The target was a response regulatory domain-containing protein from Hyphomicrobiales.

Target sequence: MAGANGKILIVEDDALIAMLLEDMLSELSYEVAGVAAGLEEALTLADSVVFDAAILDVSLAGRSSLPVAKLLDEKGKPYIFATGYGSLPDGMEESGKHVLGKPYQLHELETALAGLRINS

Starting minibinder sequence: NSLSPREQARARRWIRRILRLIVKAQLDYDVGPEGMRLILAVLFWLRDLARSLNDLPQFERNYRELLRAMRKLHRFFRRKGGRAAEREAARLM

Co-folded model of the target and the binder:
Amino acid sequence: MAGANGKILIVEDDALIAMLLEDMLSELSYEVAGVAAGLEEALTLADSVVFDAAILDVSLAGRSSLPVAKLLDEKGKPYIFATGYGSLPDGMEESGKHVLGKPYQLHELETALAGLRINS
Amino acid sequence: NSLSPREQARARRWIRRILRLIVKAQLDYDVGPEGMRLILAVLFWLRDLARSLNDLPQFERNYRELLRAMRKLHRFFRRKGGRAAEREAARLM
Repeated sequence: MAGANGKILIVEDDALIAMLLEDMLSELSYEVAGVAAGLEEALTLADSVVFDAAILDVSLAGRSSLPVAKLLDEKGKPYIFATGYGSLPDGMEESGKHVLGKPYQLHELETALAGLRINS
Repeated sequence: NSLSPREQARARRWIRRILRLIVKAQLDYDVGPEGMRLILAVLFWLRDLARSLNDLPQFERNYRELLRAMRKLHRFFRRKGGRAAEREAARLM
């Protein structure tokens, strides 16, 4: 049953990685609520689309995704930062943020999403 | 010196199929650091391939490197993977 585990907004500027993530989410029974490749599109979708959680790349074409994270915080929506090689963006090394290091395997994505407690 | 629109569409479908096979190969199996390194190599060349659709000499070079990376990943899954991973790895070839 597709989407049983929740609806996920993907914010990722690399089309190949976004496609990979869509396939991973499908295998984990999540629905993709939308895919944003840039900051402005991400802010628009985060404000208009129905979703349960988001996966945010730390950088969108060289621009910080922090404004998207702040909007999600305001909306009370949980999210995972997908960051290259275990690094958080400057000023985001705060405890309590959900971080997923790129590159991640399917089971690592599953664990990170379960940790958001979307349906608990 | 670029792939035709038809050839580009075929290449994009092939890239998508490889991505799906990589995901399915992980279903019952933690690939470990060696497996992740090999997957990353495949993803690296897939990205370069997708970015070179308008540069045929570069596309052909990237394609050759992608095939080399895929063979290494296939051999890895044959040695270490479970039944599902082994089946999906065979489809990559």

All structures and binding outcomes described here were computed by a predictive model, and none was measured experimentally.

The first round made the binder mutation Val31Ser, and the modelled interaction became far weaker. In the starting design, this loop valine had rested against the target's Gln105 and hydrogen-bonded to it through the backbone. The variant could not be placed reliably on the target. Since serine offers the same backbone groups, the loss of nonpolar bulk was the likelier cause. The starting sequence remained the working design.

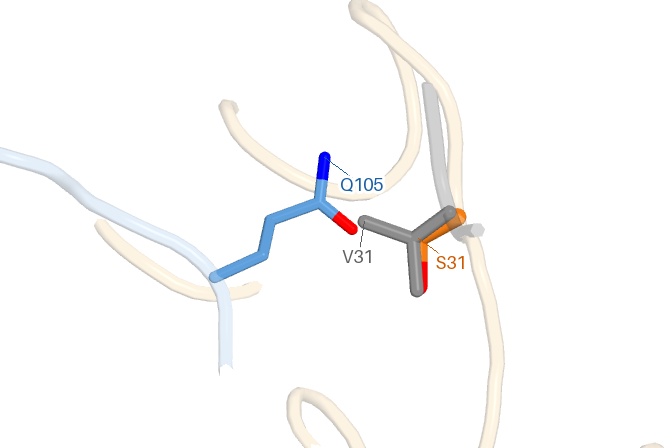
Val31Ser beside target Gln105, with the variant laid onto the earlier design's pose, the old side chain in gray, the new one in orange and the target residue in blue. The close-ups each come from a single predicted structure, whose polar contacts are dashed; the discussion ignores those that don't recur across predictions.

Round two combined Lys24Arg with Met36Trp and underperformed in silico. Lys24, on the binder's first helix, had formed a salt bridge with target Glu27, while Met36, on the second helix, had lain against target Pro103 and Gln105. No dependable arrangement of the complex emerged, so neither mutation could be blamed individually, and the pair was set aside.

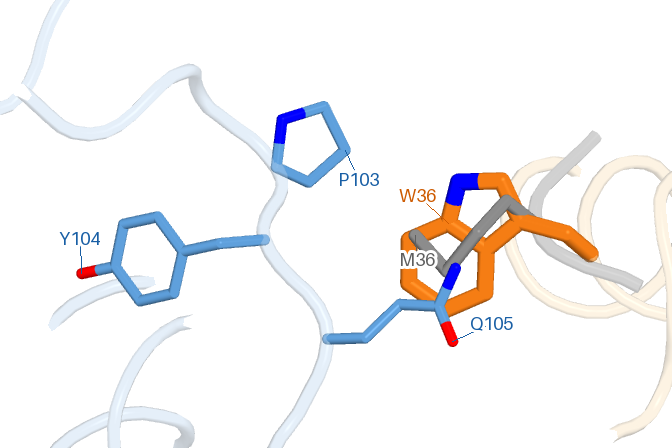
Met36Trp with target Pro103, Tyr104 and Gln105.

In round three, Met36Trp was paired with Leu40Val, and predicted affinity was far higher. Trp36 kept the contacts with target Pro103 and Gln105 and added Tyr104, while Val40 still met Pro103. Elsewhere, binder Arg47 reached target Leu16, and binder Val31 lost its hold on Gln105. The broad indole ring plausibly covered this target loop better than methionine, perhaps with the smaller valine making room, although their contributions were not separated. Both mutations entered the working design.

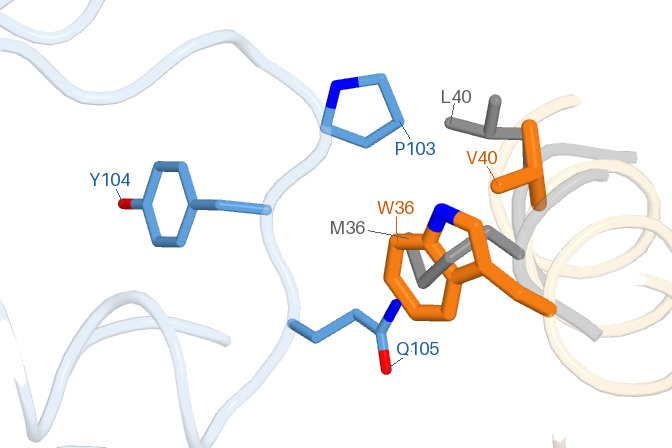
Met36Trp and Leu40Val with target Pro103, Tyr104 and Gln105.

Arg16Val and Lys24Arg, made together in round four, weakened the modelled interaction greatly. In the working design, Arg16 had leaned on target Met19, and Lys24 had paired with target Glu27. Valine has neither the reach nor the charge of arginine, which may have mattered beside an acidic target helix, but the variant had no trustworthy placement against which to check this. Neither mutation was kept.

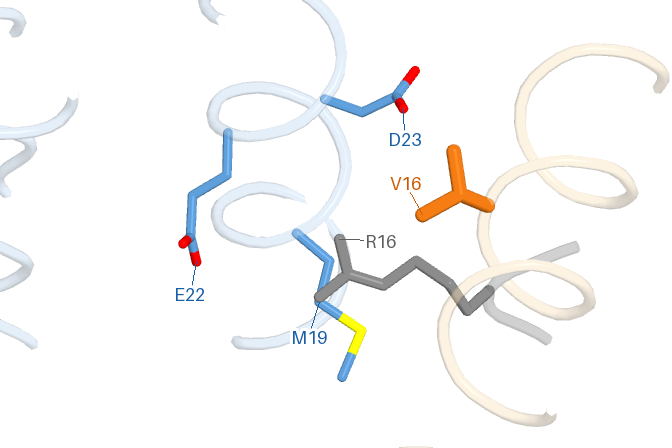
Arg16Val with target Met19, Glu22 and Asp23.

Round five introduced Leu19Met and Arg20Tyr, giving a much lower predicted affinity. The binder's Leu19 had sat on a hydrophobic patch formed by target Leu16, Met19 and Leu20, whereas its Arg20 had only grazed target Asp23. The new contacts could not be resolved. A more flexible side chain on the patch or the loss of positive charge near the aspartate could have been responsible, and the variant was discarded.

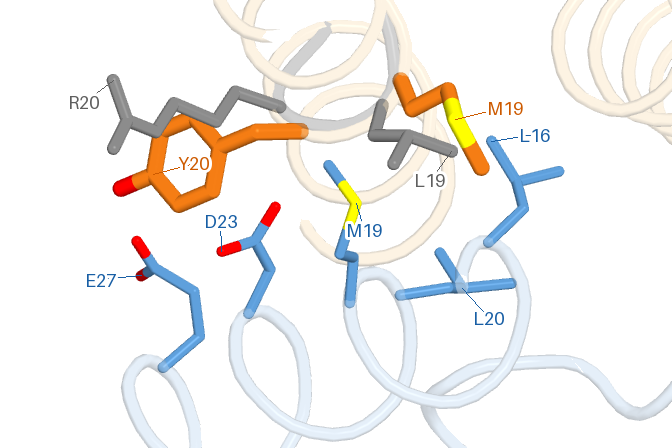
Leu19Met and Arg20Tyr, laid onto the earlier design's pose, with target Leu16, Met19, Leu20, Asp23 and Glu27.

With Ile15Val and Leu27Tyr, the round six variant underperformed the working design by a wide margin in silico. Ile15 had made only marginal contact with target Leu16, but Leu27 had fitted against target Glu27 and Leu106. A rigid aromatic ring may have been hard to accommodate there, though the variant's position on the target was uncertain and a cost from Val15 could not be excluded. The working design was unchanged.

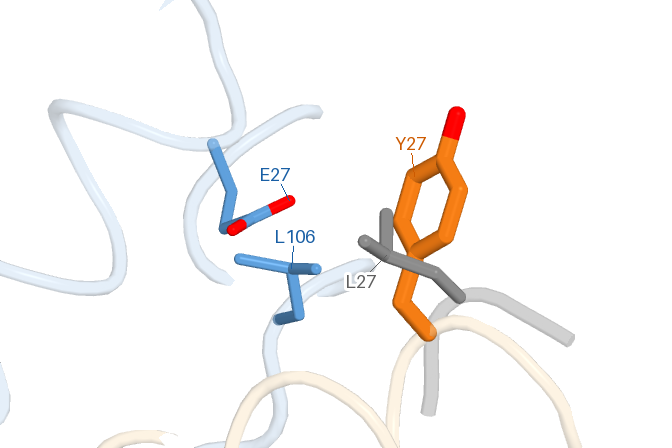
Leu27Tyr with target Glu27 and Leu106.

Round seven joined Leu27Tyr to the reversion Trp36Met, and the modelled interaction was again far weaker. The pair removed both the leucine next to target Glu27 and Leu106 and the ring covering target Pro103, Tyr104 and Gln105, leaving no credible bound arrangement. Both variants carrying Tyr27 had now fared badly, but neither isolated it. Leu27 and Trp36 stayed in place.

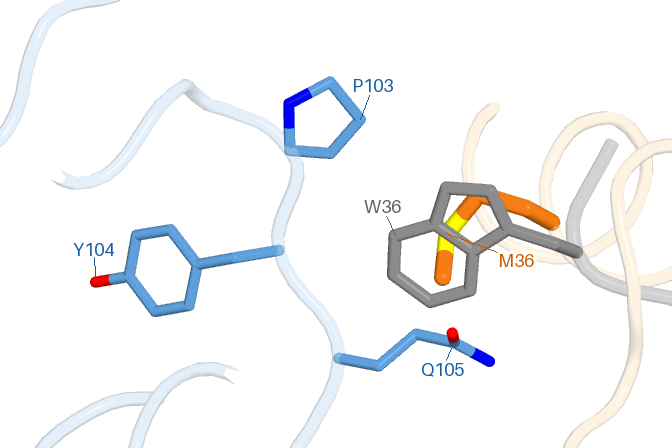
Trp36Met with target Pro103, Tyr104 and Gln105.

Arg16Ile was tested alone in round eight and lowered predicted affinity sharply. The arginine had lain against target Met19, and in the starting design it had also formed salt bridges with Glu22 and Asp23. With isoleucine, the binder found no well-defined position. Together with the earlier valine variant, this suggested that a branched hydrophobic residue could not stand in for a long, positively charged one here, and Arg16 was retained.

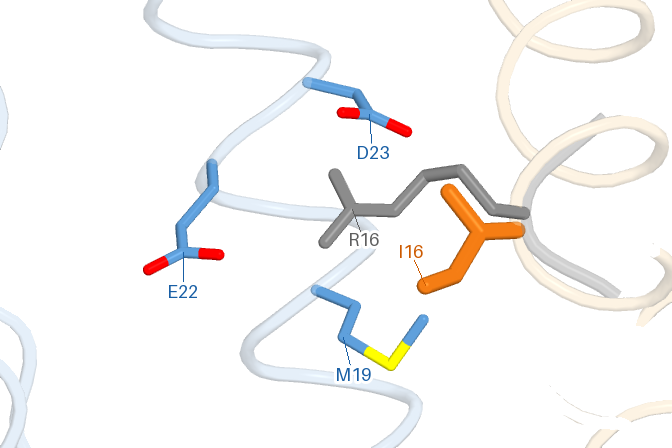
Arg16Ile, laid onto the earlier design's pose, with target Met19, Glu22 and Asp23.

In round nine, Leu43Val underperformed heavily in silico. Leu43, on the binder's second helix, had pressed against target Leu20, whereas valine only skimmed Leu16, Ile17 and Leu20. Binder Phe44 gained a contact with target Pro103, but Arg47 lost its contact with Leu16. Valine was probably too short to fill the space over this hydrophobic surface, and the mutation was dropped.

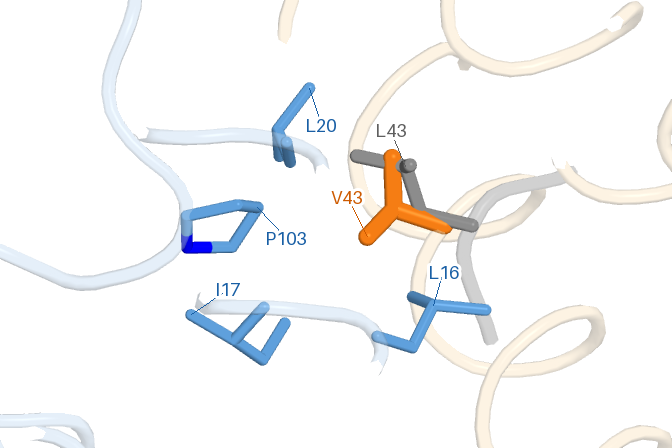
Leu43Val with target Leu16, Ile17, Leu20 and Pro103.

Round ten brought Lys24Tyr and Arg51Asp, and predicted affinity was lower. The original residues had formed salt bridges with target Glu27 and Asp14, respectively. Tyr24 still touched Glu27 but could not pair with its charge, and Asp51 made no lasting contact. Binder Leu43 gained target Pro103, while Arg47 lost Leu16. Poorer charge complementarity with the acidic target was a reasonable explanation, and the pair was not carried forward.

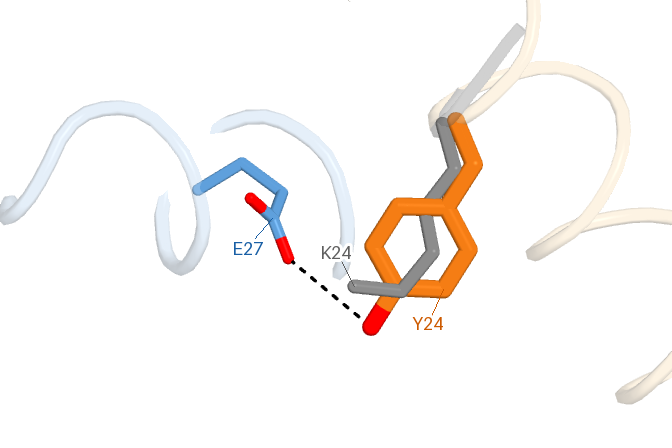
Lys24Tyr with target Glu27.

The variant of round eleven, carrying Leu27Arg and Ala50Leu, outperformed the working design in silico. Arg27 gave up the leucine's contact with target Leu106, but stayed against Glu27 and formed a salt bridge with it. Leu50 reached target Ala15 and Leu16, where alanine had made no consistent contact. Either the charge pairing or the wider hydrophobic coverage could have supplied the gain, and both mutations were adopted.

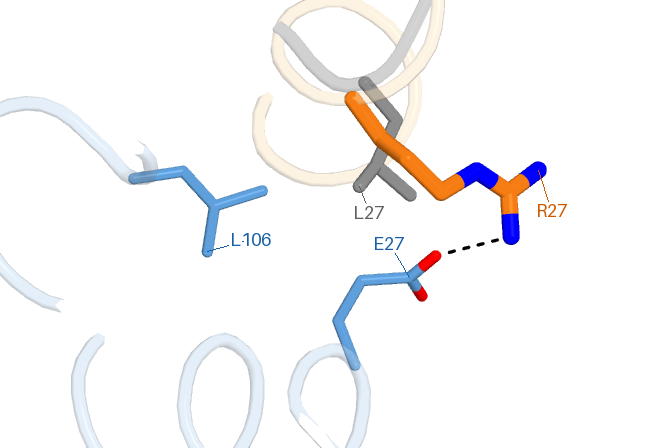
Leu27Arg with target Glu27 and Leu106.

Round twelve applied Arg27Lys and Val40Pro, and the modelled interaction grew weaker. Lys27 lay against target Leu106 and no longer engaged Glu27, despite keeping a positive charge. Pro40 preserved the contact with target Pro103, but proline lacks a backbone amide hydrogen and may have strained the second helix. That cost could not be distinguished from the lost salt bridge, and the working design kept Arg27 and Val40.

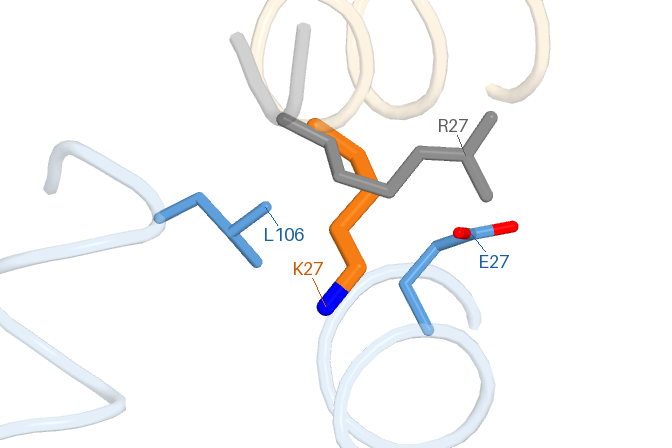
Arg27Lys with target Glu27 and Leu106.

Arg20Asn and Arg27Asn followed in round thirteen and reduced predicted affinity. Arg20 had by then formed a salt bridge with target Asp23, which Asn20 scarcely reached. Asn27 touched target Glu27 and Leu106, with a hydrogen bond to Glu27 in place of the salt bridge, and binder Phe44 picked up target Tyr85. Short neutral amides seemed to suit these carboxylates less well than arginines did, and the variant was rejected.

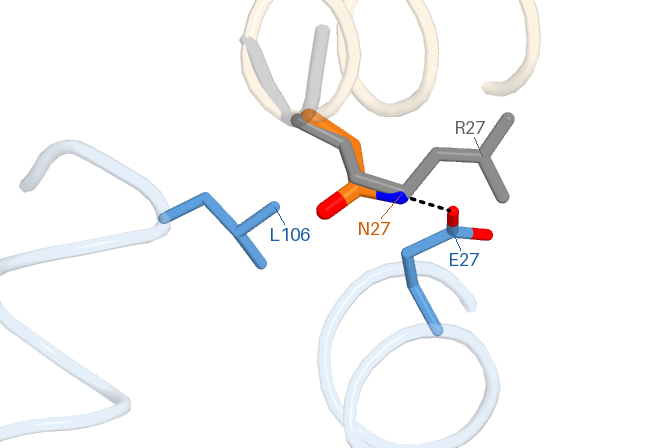
Arg27Asn with target Glu27 and Leu106.

In round fourteen, the single mutation Gly82Phe made the modelled interaction stronger. Neither glycine nor phenylalanine at this binder loop position had a stable contact with the target, and the only addition at the interface was the packing of binder Arg16 against target Asp23. An indirect effect on the binder's fold was possible, but the contacts did not explain the result. Phe82 joined the working design.

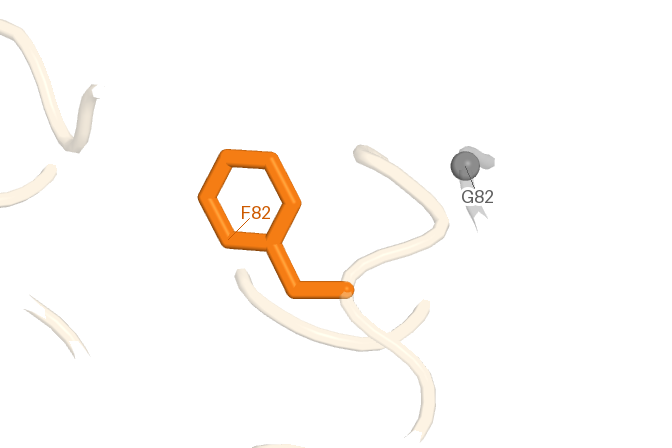
Gly82Phe, with the old binder laid onto the new pose and no target residue near enough to be drawn.

Round fifteen combined Leu46Phe with Arg47Phe, and predicted affinity fell steeply. Leu46 had rested on target Leu16, a contact that Phe46 did not maintain. Phe47 kept the arginine's contact with Leu16 but lost Asp14. On the first helix, binder Arg16 lost its salt bridge with target Glu22 and its hydrogen bond to the Met19 backbone, while binder Leu19 exchanged target Leu16 for Asp23. The adjacent rings may therefore have disturbed the seating of both helices. Neither was retained.

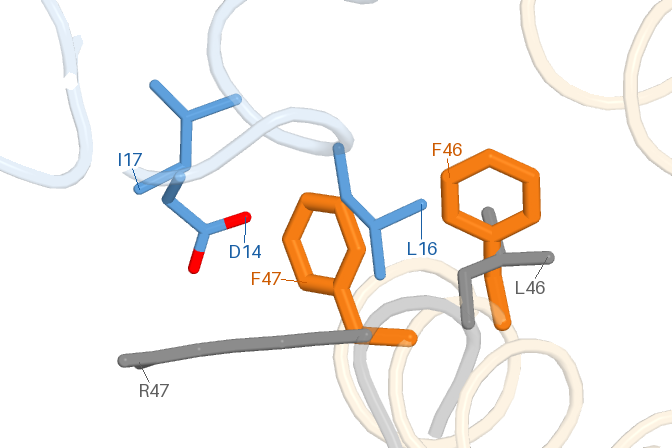
Leu46Phe and Arg47Phe with target Asp14, Leu16 and Ile17.

Arg47His, in round sixteen, performed about as well as the working design in silico. Arginine had lain against target Asp14 and Leu16, and histidine kept Leu16 while hydrogen-bonding to Asp14. The salt bridges from binder Arg27 to target Glu27 and from binder Arg51 to Asp14 disappeared. The new hydrogen bond may have helped to offset those losses, but with no net gain Arg47 remained.

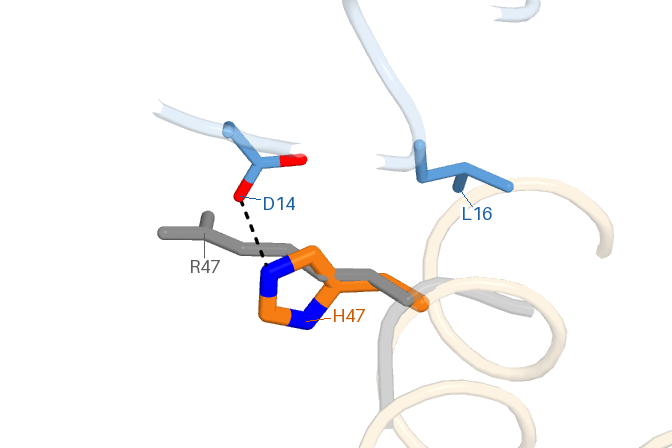
Arg47His with target Asp14 and Leu16.

Round seventeen paired Ile18Val with Lys24Arg and left predicted affinity essentially unchanged. Binder position 18 had no persistent target contact with either side chain. Arg24 formed a salt bridge with target Glu27, which Lys24 had only brushed in this working design, but binder Arg27 lost its contact with target Leu106 and its salt bridge with Glu110. One charge pair appeared to have been traded for another, and the mutations were not adopted.

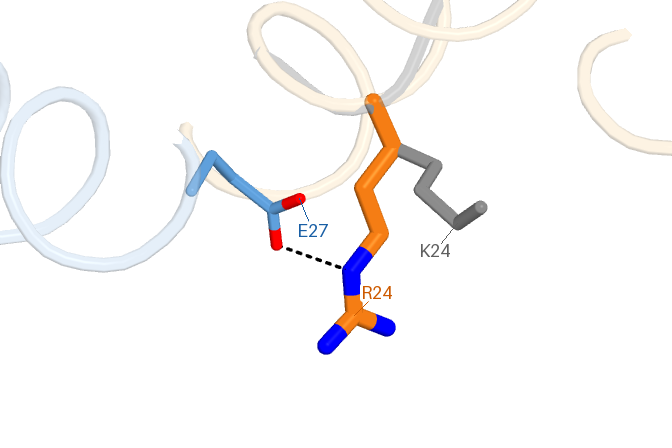
Lys24Arg with target Glu27.

The best design overall was the working design established in round fourteen. It carried Leu27Arg, Met36Trp, Leu40Val, Ala50Leu and Gly82Phe, far outperformed the starting design in silico, and had a confidently predicted interface.

Final sequence: NSLSPREQARARRWIRRILRLIVKAQRDYDVGPEGWRLIVAVLFWLRDLLRSLNDLPQFERNYRELLRAMRKLHRFFRRKGFRAAEREAARLM

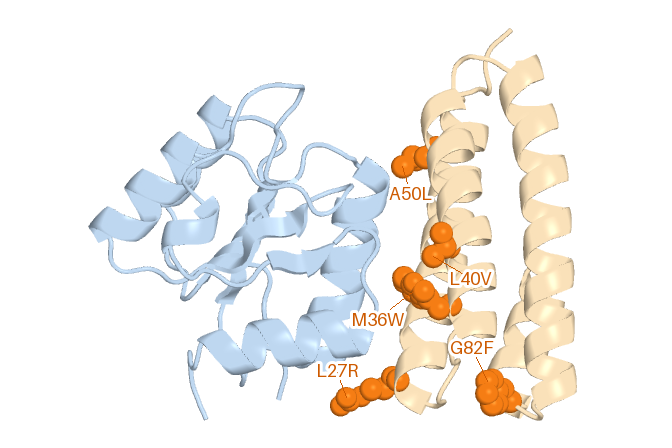
The whole final complex, with the target in pale blue, the binder in pale orange and the side chains that differ from the start as orange spheres.

Taken together, the predictions favored a binder with an aliphatic center bordered by positive charge. In the center, binder Leu19, Leu43, Leu46 and Leu50 covered the helical surface formed by target Ala15, Leu16, Met19 and Leu20, while binder Val23 lay against a patch including Met24 and Leu106. The evidence for side-chain length was clearest at position 43, where leucine was strongly preferred to valine. Over the target loop from Pro103 to Gln105, the favored combination was a large aromatic residue at 36 with a small hydrophobic one at 40. Nearby, binder Gln26 hydrogen-bonded to the backbone of target Leu106, although neither it nor Val23 was varied.

Along the acidic border, the predictions favored long basic side chains. Binder Arg16 paired with target Glu22 and Asp23, Arg20 with Asp23, Arg27 with Glu27 and Glu110, and Arg51 with Asp14, but of these only Arg16 was tested alone. Position 47 accepted either arginine or histidine, both able to meet target Asp14 as well as Leu16. Away from the interface, phenylalanine was preferred to glycine at 82 for reasons that remained unclear.

The predictions argued most directly against isoleucine at 16, valine at 43 and, in the starting design, serine at 31. With less certainty, because the mutations came in pairs, they also argued against removing the basic residues that faced target carboxylates, combining methionine at 19 with tyrosine at 20, placing proline at 40, and introducing aromatic rings at 27 or at 46 and 47 together.